Designing a minibinder for a cytochrome P460 domain

The target is a cytochrome P460 domain-containing protein from Myxococcota, possibly one domain of a longer chain. Its site combines a helical stretch, several strands and the surrounding loops.

Target sequence: MLAALAGMACSLAACSDDSNAEDEAGEASDGSETEDAGDEGVDAEAVVSEALGYATFVQVNASSEASQHGLADTVNIWVPQAHEAAFRAIDPADAETPVEPFPAGTLIVKEHLDAEAAPVGMTIMFKGPEGYDPEHGDWWWGNANIDGTIADQGAVDYCIACHTPRAHADWLFGLAPEDQS

The starting binder has 71 residues and meets the site with two helices and a C-terminal tail: QFIDLDDFEGLDKKDQRLLIKQYGYYLSLLRKYGKLIDTKDFDKEKYEEAKKKFEEYQKVFLKNGLGKNNI

Predicted complex (target, then binder):
Amino acid sequence: MLAALAGMACSLAACSDDSNAEDEAGEASDGSETEDAGDEGVDAEAVVSEALGYATFVQVNASSEASQHGLADTVNIWVPQAHEAAFRAIDPADAETPVEPFPAGTLIVKEHLDAEAAPVGMTIMFKGPEGYDPEHGDWWWGNANIDGTIADQGAVDYCIACHTPRAHADWLFGLAPEDQS
Amino acid sequence: QFIDLDDFEGLDKKDQRLLIKQYGYYLSLLRKYGKLIDTKDFDKEKYEEAKKKFEEYQKVFLKNGLGKNNI
């Protein structure tokens, strides 16, 4: 365990900041996966700018509730109208039936709310061009503040890790019928 | 640092975020070592160790409702 963390941080020397429970932005980690993903055909600033318009999408969750990863007190899920029916059909209880992949340009936003139900940030899934990240469904992942400041973007390991059990369903969990608006 | 994986929902948000970051870290190791699987540089022991840890975390998160209110 300790050696594995040290191996991640060997030449960049910023590892003590990332792995030592220092979650704050601003650590200088050269050669981060974010740099590589940002150059591979997805304009992160453009995606986040489009995602900030999520209030024009369809809110598919019935009520604001906590998400399991603890990044917000409650969340809402926003899906573009063109993809609403396909997203709603995804069955979170189905562990194996393949789902037809969403097309390039699909943008899905999980809005993060604070304890007073004010928007404070977003986690974002954006379908990149074919071949962007074929091992993970060509999804670009974002974690951004509501002012558009990007915390993480690209092939974000903690997003991918949590979504891996849903690779058959185009990496999407979907909502149980009782949780849909 | 000494976080009980089986008590994920009982942890405060800081510790939950730490476990999520650790989960992503083990995925990053699995991808790093897995890229070398057909090369002379492949370290099978490190790859299998990363895989074991990644699957251990995945099992815990699935048990604790990983997909609830998520996209």
């Amino acid at each position: 365990m300790l050696a594995a963390l040290a191996g991640m941080a060997c030449s960049l020397a910023a590892c003590s900041d990332d792995s030592n429970a220092e979650d704050e932005a601003g650590e200088a980690s050269d050669g981060s996966e974010t740099e590589d993903a940002g150059d591979e055909g997805v304009d992160a600033e453009a995606v986040v700018s489009e995602a900030l318009g999520y209030a024009t999408f369809v809110q598919v969750n019935a009520s604001s509730e906590a998400s399991q990863h603890g990044l917000a007190d409650t969340v809402n899920i926003w899906v573009p109208q063109a993809h609403e029916a396909a997203f709603r059909a995804i069955d979170p209880a189905d562990a194996e039936t393949p789902v037809e992949p969403f097309p390039a340009g699909t943008l899905i936003v999980k809005e993060h709310l604070d304890a007073e139900a004010a928007p404070v940030g977003m986690t974002i899934m954006f379908k990149g061009p074919e071949g962007y990240d074929p091992e993970h469904g060509d999804w670009w992942w974002g974690n951004a503040n509501i002012d558009g400041t990007i915390a993480d973007q690209g092939a974000v390991d903690y997003c991918i890790a949590c979504h891996t059990p849903r690779a058959h369903a185009d990496w999407l969990f979907g909502l149980a019928p009782e949780d849909q608006s | 640092q000494f976080i009980d994986l089986d008590d994920f929902e009982g942890l405060d948000k800081k510790d939950q975020r730490l476990l999520i970051k650790q989960y992503g870290y083990y995925l990053s190791l699995l991808r790093k070592y897995g890229k070398l699987i057909d090369t002379k540089d492949f370290d099978k022991e490190k790859y299998e160790e990363a895989k074991k840890k990644f699957e251990e975390y995945q099992k815990v998160f699935l048990k604790n409702g990983l997909g609830k209110n998520n996209i």

Nothing here is measured in a lab, and every structure and outcome comes from computation. Each candidate mutates the working design, meaning the best binder so far, and is compared with it. Mutated positions always belong to the binder.

L18 and L29, in the first helix, make no steady contact with the target. How does L18->Y/L29->M fare? It is predicted to fare worse, and no reliable pose emerges. Neither leucine has a contact to lose, so the interface does not explain the result.

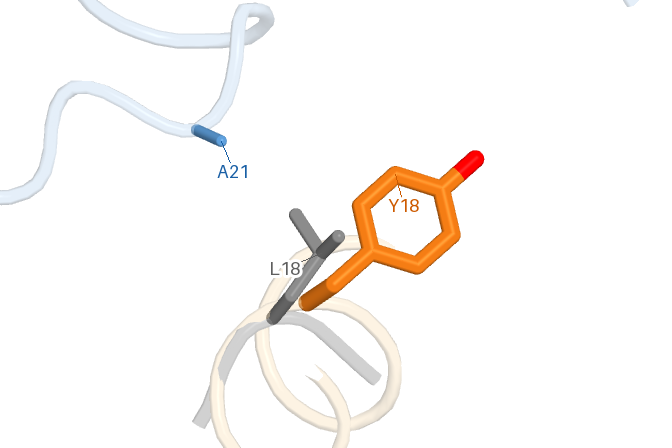
L18->Y is laid onto the earlier pose near target A21, with the old side chain gray, the new one orange and target residues blue. In every panel, a dashed line is a polar contact in that particular model; only those that persist from model to model count as bonds in the text.

L27, also in the first helix, rests on target D157, I160 and A161. If the working design acquires L27->Y, which way does binding move? Sharply upward, the prediction says, and the mutation is kept. Tyrosine packs against target H136, I160, A161 and T164 and hydrogen-bonds to H136, while binder Q58 gains a hydrogen bond to T164. A ring with a polar tip probably suits this partly greasy, partly polar patch.

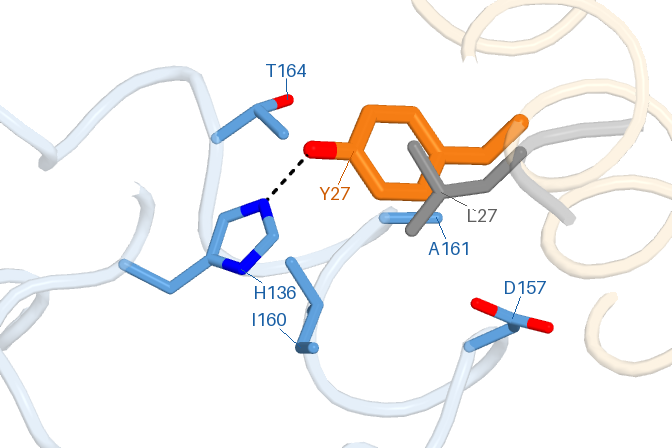
L27->Y is shown with target H136, D157, I160, A161 and T164.

K13, in the first helix, forms a salt bridge with target D73, and tail residue N69 hydrogen-bonds to the backbone of target A66. Does K13->D/N69->Y lose or gain affinity? It loses a great deal of predicted affinity. The aspartate finds no steady partner, the tyrosine only grazes the target, and binder L66 slips off target C162 and F173. Losing either polar link could be responsible.

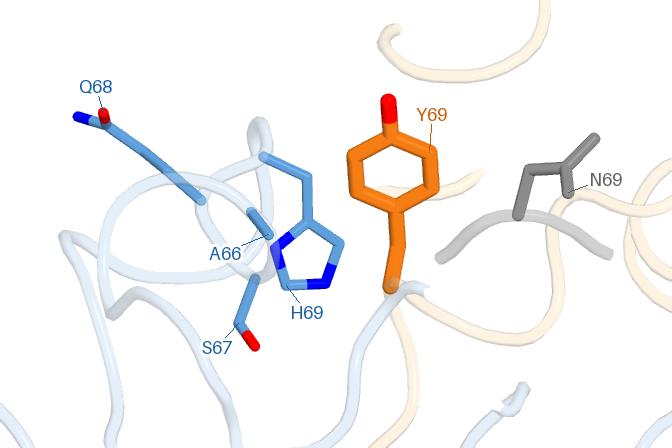
N69->Y is shown near target A66, S67, Q68 and H69, with the old binder laid onto the new pose.

Q16, in the first helix, touches target G70, and L62, in the second, rests on target P165. Is Q16->L/L62->M neutral for binding? No, it is predicted to be beneficial, and both mutations carry forward. The pose shifts, leucine settles against target H69, and methionine only brushes P165. Nonpolar packing on the histidine may help, but the two effects cannot be separated.

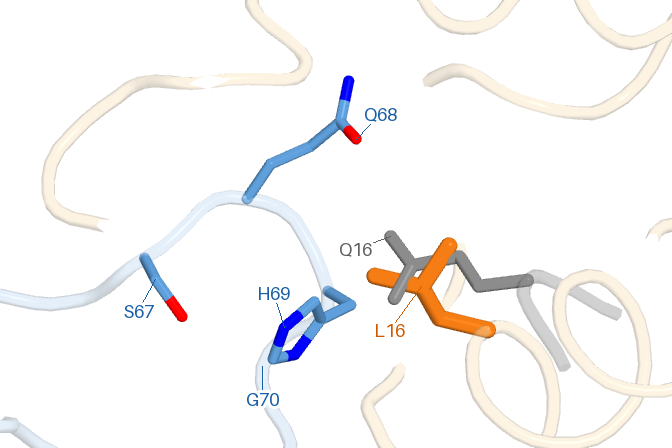
Q16->L is shown with target S67, Q68, H69 and G70.

N69 now touches target S67 as well as bonding to the A66 backbone. Is N69->T affinity-enhancing, affinity-reducing or neutral? It is strongly affinity-reducing in the model. Threonine makes only glancing contacts, and the shifted binder loses other links, including that of its L66 with target F173. The shorter, branched side chain probably cannot position the tail as asparagine does.

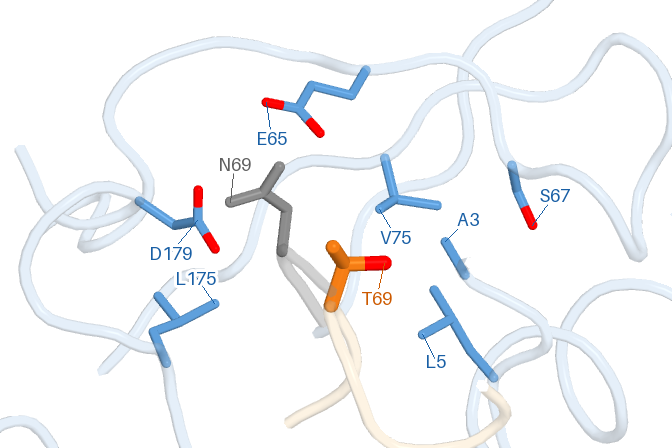
N69->T is shown near target E65, S67, V75 and L175.

K13 lies against target G70 and pairs with D73, while binder Y27 hydrogen-bonds to target H136. How does K13->P/Y27->F fare? Far worse, by prediction. Proline loses the salt bridge and may disturb the helix. Phenylalanine keeps the ring's packing but has no hydroxyl for the hydrogen bond. Either change could account for the drop.

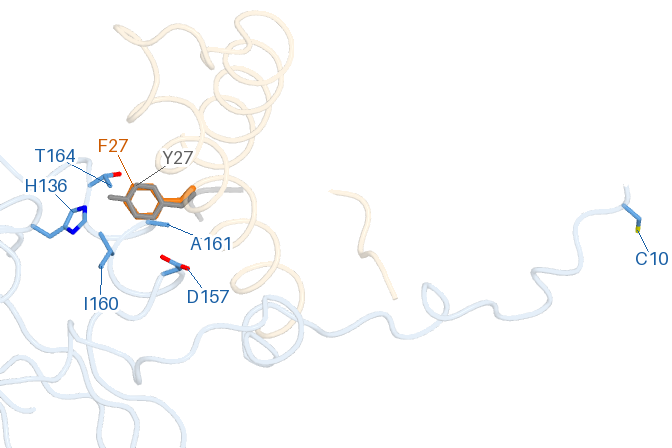
Y27->F is shown with target H136, D157, I160, A161 and T164.

Y27 spans target H136, I160, A161 and T164, whereas its helix mate Y33 has no steady contact. Which way does Y27->A/Y33->W move binding? Steeply downward in the prediction, with no dependable pose. Alanine is too small to cover that patch, a plausible cause, although the tryptophan may contribute.

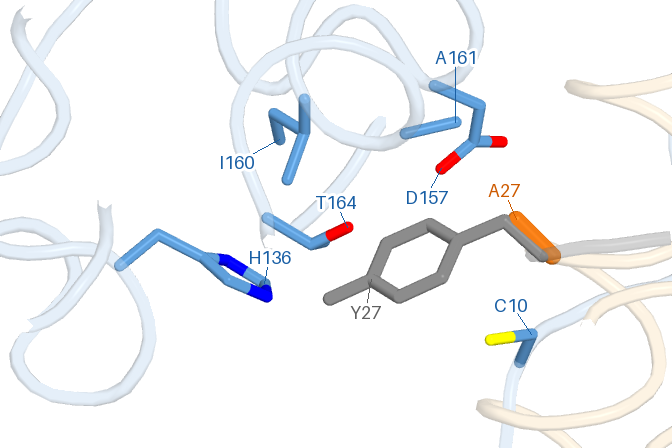
Y27->A is laid onto the earlier pose near target H136, I160, A161 and T164.

Y23, in the first helix, packs on target A161 and C162 and hydrogen-bonds to the A161 backbone, a helical turn away from Y27 and its bond to target H136. Does Y23->L/Y27->W lose or gain affinity? The model predicts a large loss. Both replacements still pack against the target, but both hydrogen bonds vanish and binder F54 leaves target T164. Hydrophobic bulk alone seems a poor substitute for this pair of tyrosines.

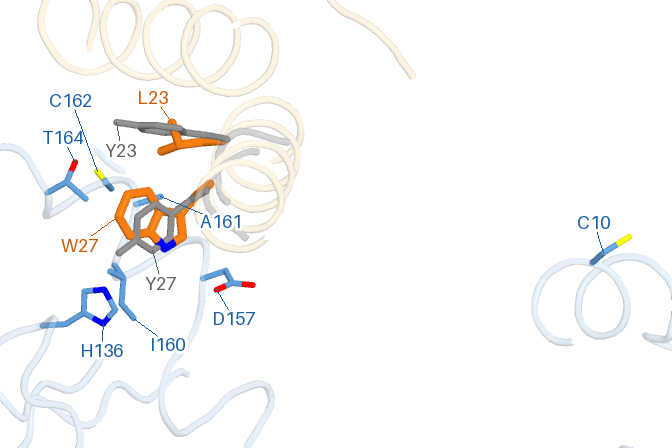
Y23->L/Y27->W is shown with target H136, I160, A161, C162 and T164.

Q58, in the second helix, hydrogen-bonds to target T164 and touches P165, while L66, in the tail, packs on target C162 and F173. Is Q58->R/L66->T neutral? No, it is predicted to be highly detrimental, and the binder's placement becomes uncertain. Arginine may be too long for glutamine's spot, or threonine too small and polar for leucine's.

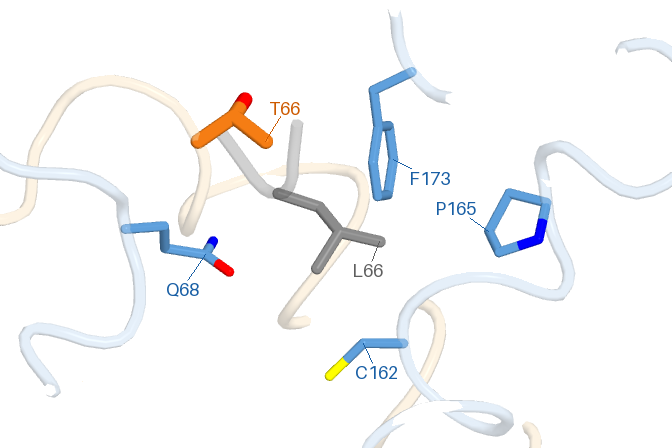
L66->T is laid onto the earlier pose near target Q68, C162, P165 and F173.

T39 sits in the loop between the helices, without a steady target contact. Does T39->S enhance affinity, reduce it or leave it alone? Predicted affinity is about the same, so the working design stands. The pose shifts, but serine also stays clear of the target, as might be expected of a mild change away from the interface.

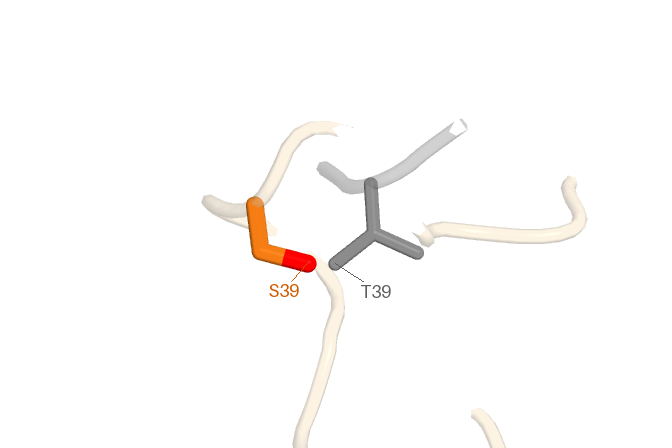
T39->S is shown with no target residue close enough to draw.

In the first helix, L19 and Q22 have no steady contacts, while R31 touches target H136 and forms a salt bridge with D157. How does L19->F/Q22->N/R31->Y fare? It is predicted to fare better, and all three mutations join the working design. Y31 packs on target L12, A13, A14, E135 and H136, and hydrogen-bonds to E135 and the A13 backbone. Binder F19 and N22 remain out of contact. The tyrosine's broad reach plausibly outweighs the lost salt bridge, but it is never tested alone and the pose shifts too.

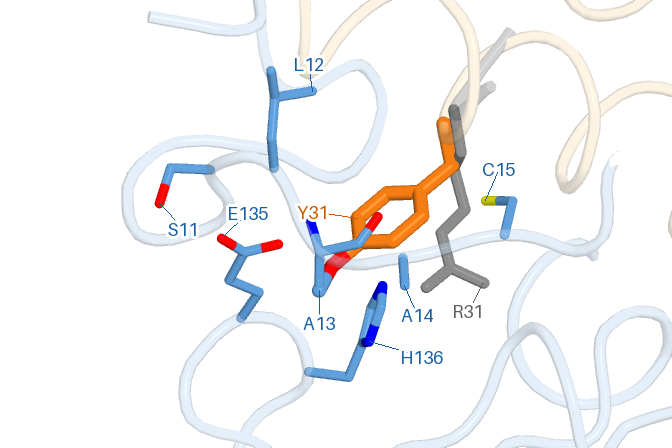
R31->Y is shown with target L12, A13, A14, E135 and H136.

Y25, in the first helix, leans on target E22. If it becomes aspartate, Y25->D, where does binding go? Far downward, according to the model. The ring's packing disappears and the new carboxylate lies close to target D157. Repulsion between like charges is a likely reason, despite a new hydrogen bond from binder S28 to D157.

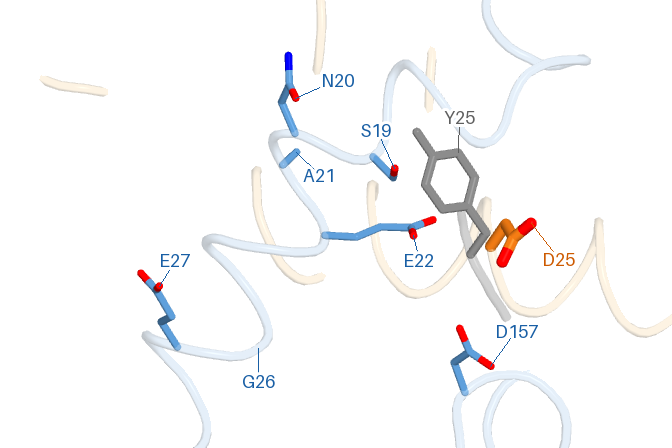
Y25->D is shown near target N20, E22, E27 and D157.

Q1, at the binder's N-terminus, has no steady partner, and F54, in the second helix, packs on target A161 and T164. Does Q1->F/F54->L lose or gain affinity? Predicted affinity falls sharply. Neither new residue holds a contact, and binder Y27 and Q58 both lose their links to target T164. The ring at 54 may support this whole cluster, though the terminal mutation cannot be excluded.

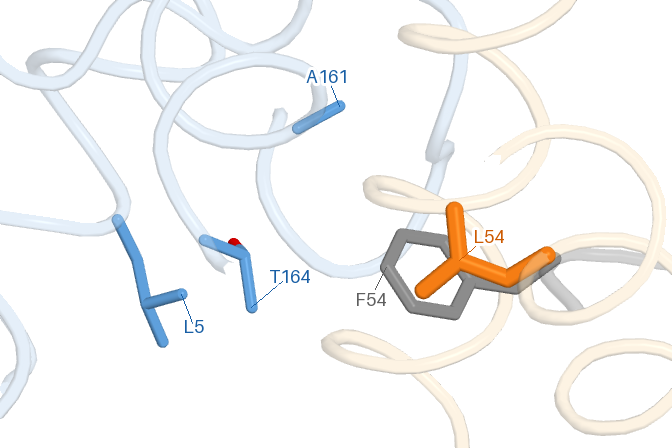
F54->L is shown with target L5, A161 and T164.

L16 now lies along target Q68, H69 and G70. Is L16->K neutral? Yes, roughly neutral in the prediction, and leucine stays. Lysine only skims target G70 and L71, and binder K13 and R17 lose some packing. That this costs so little suggests a tolerant position, and cautions against crediting leucine for the earlier gain.

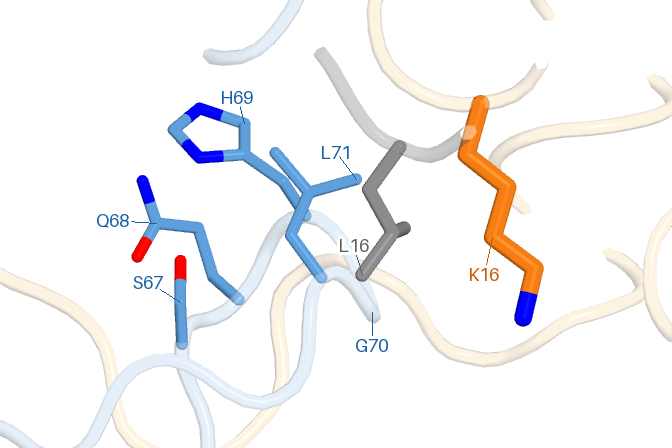
L16->K is shown with target Q68, H69, G70 and L71.

F61, in the second helix, packs on target C162 and F173. Is F61->L enhancing, reducing or neutral? It greatly reduces predicted affinity. Leucine touches target C10 instead, and the first helix loses contacts with target Q68 and G70 as the pose shifts. This hydrophobic spot appears to need the larger, flat ring.

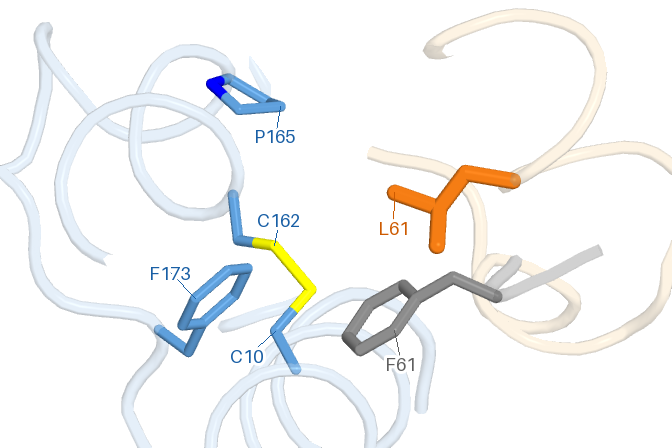
F61->L is shown with target C10, C162, P165 and F173.

K21, in the first helix, has no steady contact in the working design. How does K21->Y fare? It is predicted to fare much worse. Tyrosine makes no steady contact either, but the pose shifts and binder I20 leaves target Y158. The contacts do little to explain so large an effect.

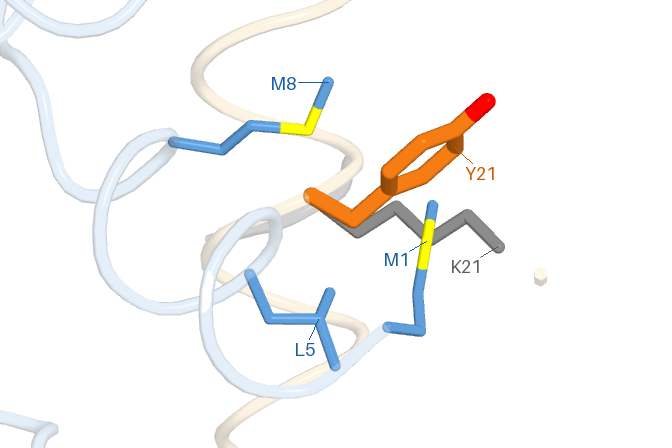
K21->Y is shown near target M1, L5 and M8, with the old binder laid onto the new pose.

K13 pairs with target D73, binder S28 grazes target D157, and E49, in the second helix, has no steady partner. Which way does K13->N/S28->Y/E49->R move binding? Strongly downward in the model, which finds no trustworthy pose. Asparagine cannot keep the salt bridge and tyrosine may crowd the interface, but no single mutation can be blamed.

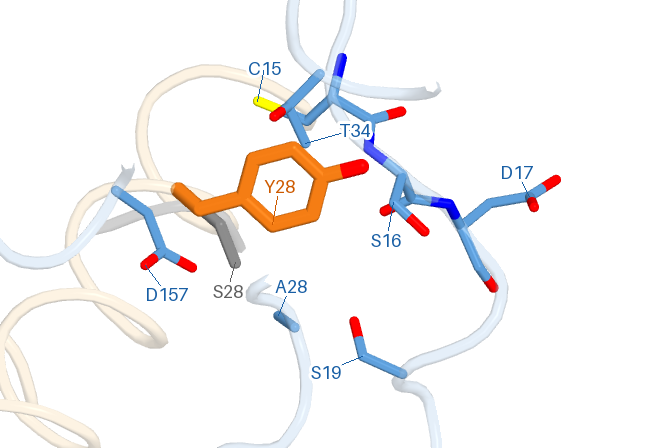
S28->Y is laid onto the earlier pose near target C15, S16, D17 and D157.

L16 lines target Q68, H69 and G70, binder Y27 packs on and bonds to target H136, and binder Y33 has no steady contact. Does L16->I/Y27->E/Y33->P lose or gain affinity? It loses heavily in the prediction, again without a reliable pose. Glutamate replaces a well-packed ring with a charge, and proline may break the helix, so several causes are plausible.

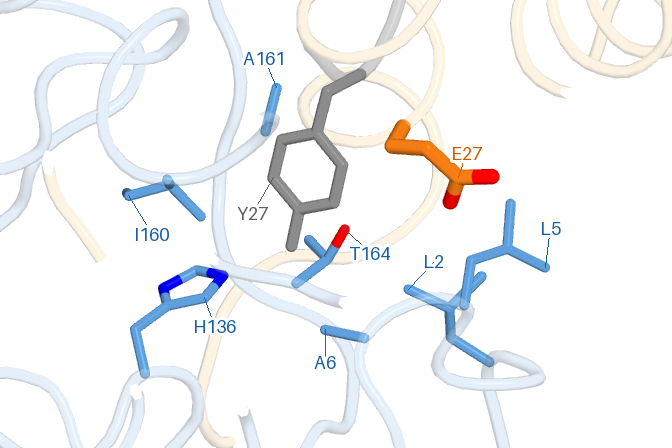
Y27->E is laid onto the earlier pose near target H136, I160, A161 and T164.

The best design carries Q16->L/L19->F/Q22->N/L27->Y/R31->Y/L62->M. It is predicted to bind far better than the starting binder, with a confidently modelled interface.

Final sequence: QFIDLDDFEGLDKKDLRLFIKNYGYYYSLLYKYGKLIDTKDFDKEKYEEAKKKFEEYQKVFMKNGLGKNNI

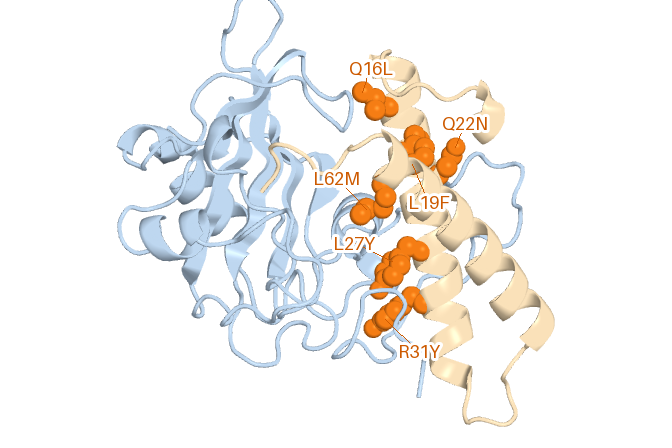
The final complex shows the target in pale blue, the binder in pale orange and the side chains that differ from the start as orange spheres.

The predictions favor aromatic side chains gathered around the target's I160 to T164 stretch. Tyrosine at binder position 27 is the clearest gain, probably because it both packs and hydrogen-bonds to target H136. Phenylalanine at 61, against target C162 and F173, is also supported by a single mutation. The evidence for binder Y23, Y31, F54, Q58 and L66 comes from combined mutations and is less certain.

Toward the edges, the predictions favor asparagine at binder position 69, tyrosine over aspartate at 25 and, more tentatively, lysine at 13 opposite target D73. The tail's N70 and I71 contact target K110 and F173 but are untested, while binder positions 16 and 39 tolerate the swaps tried. The models argue against shrinking the interface rings, removing the tyrosines' hydrogen bonds, placing an acid near target D157, or assuming that a residue without contacts, such as binder K21, is free to change.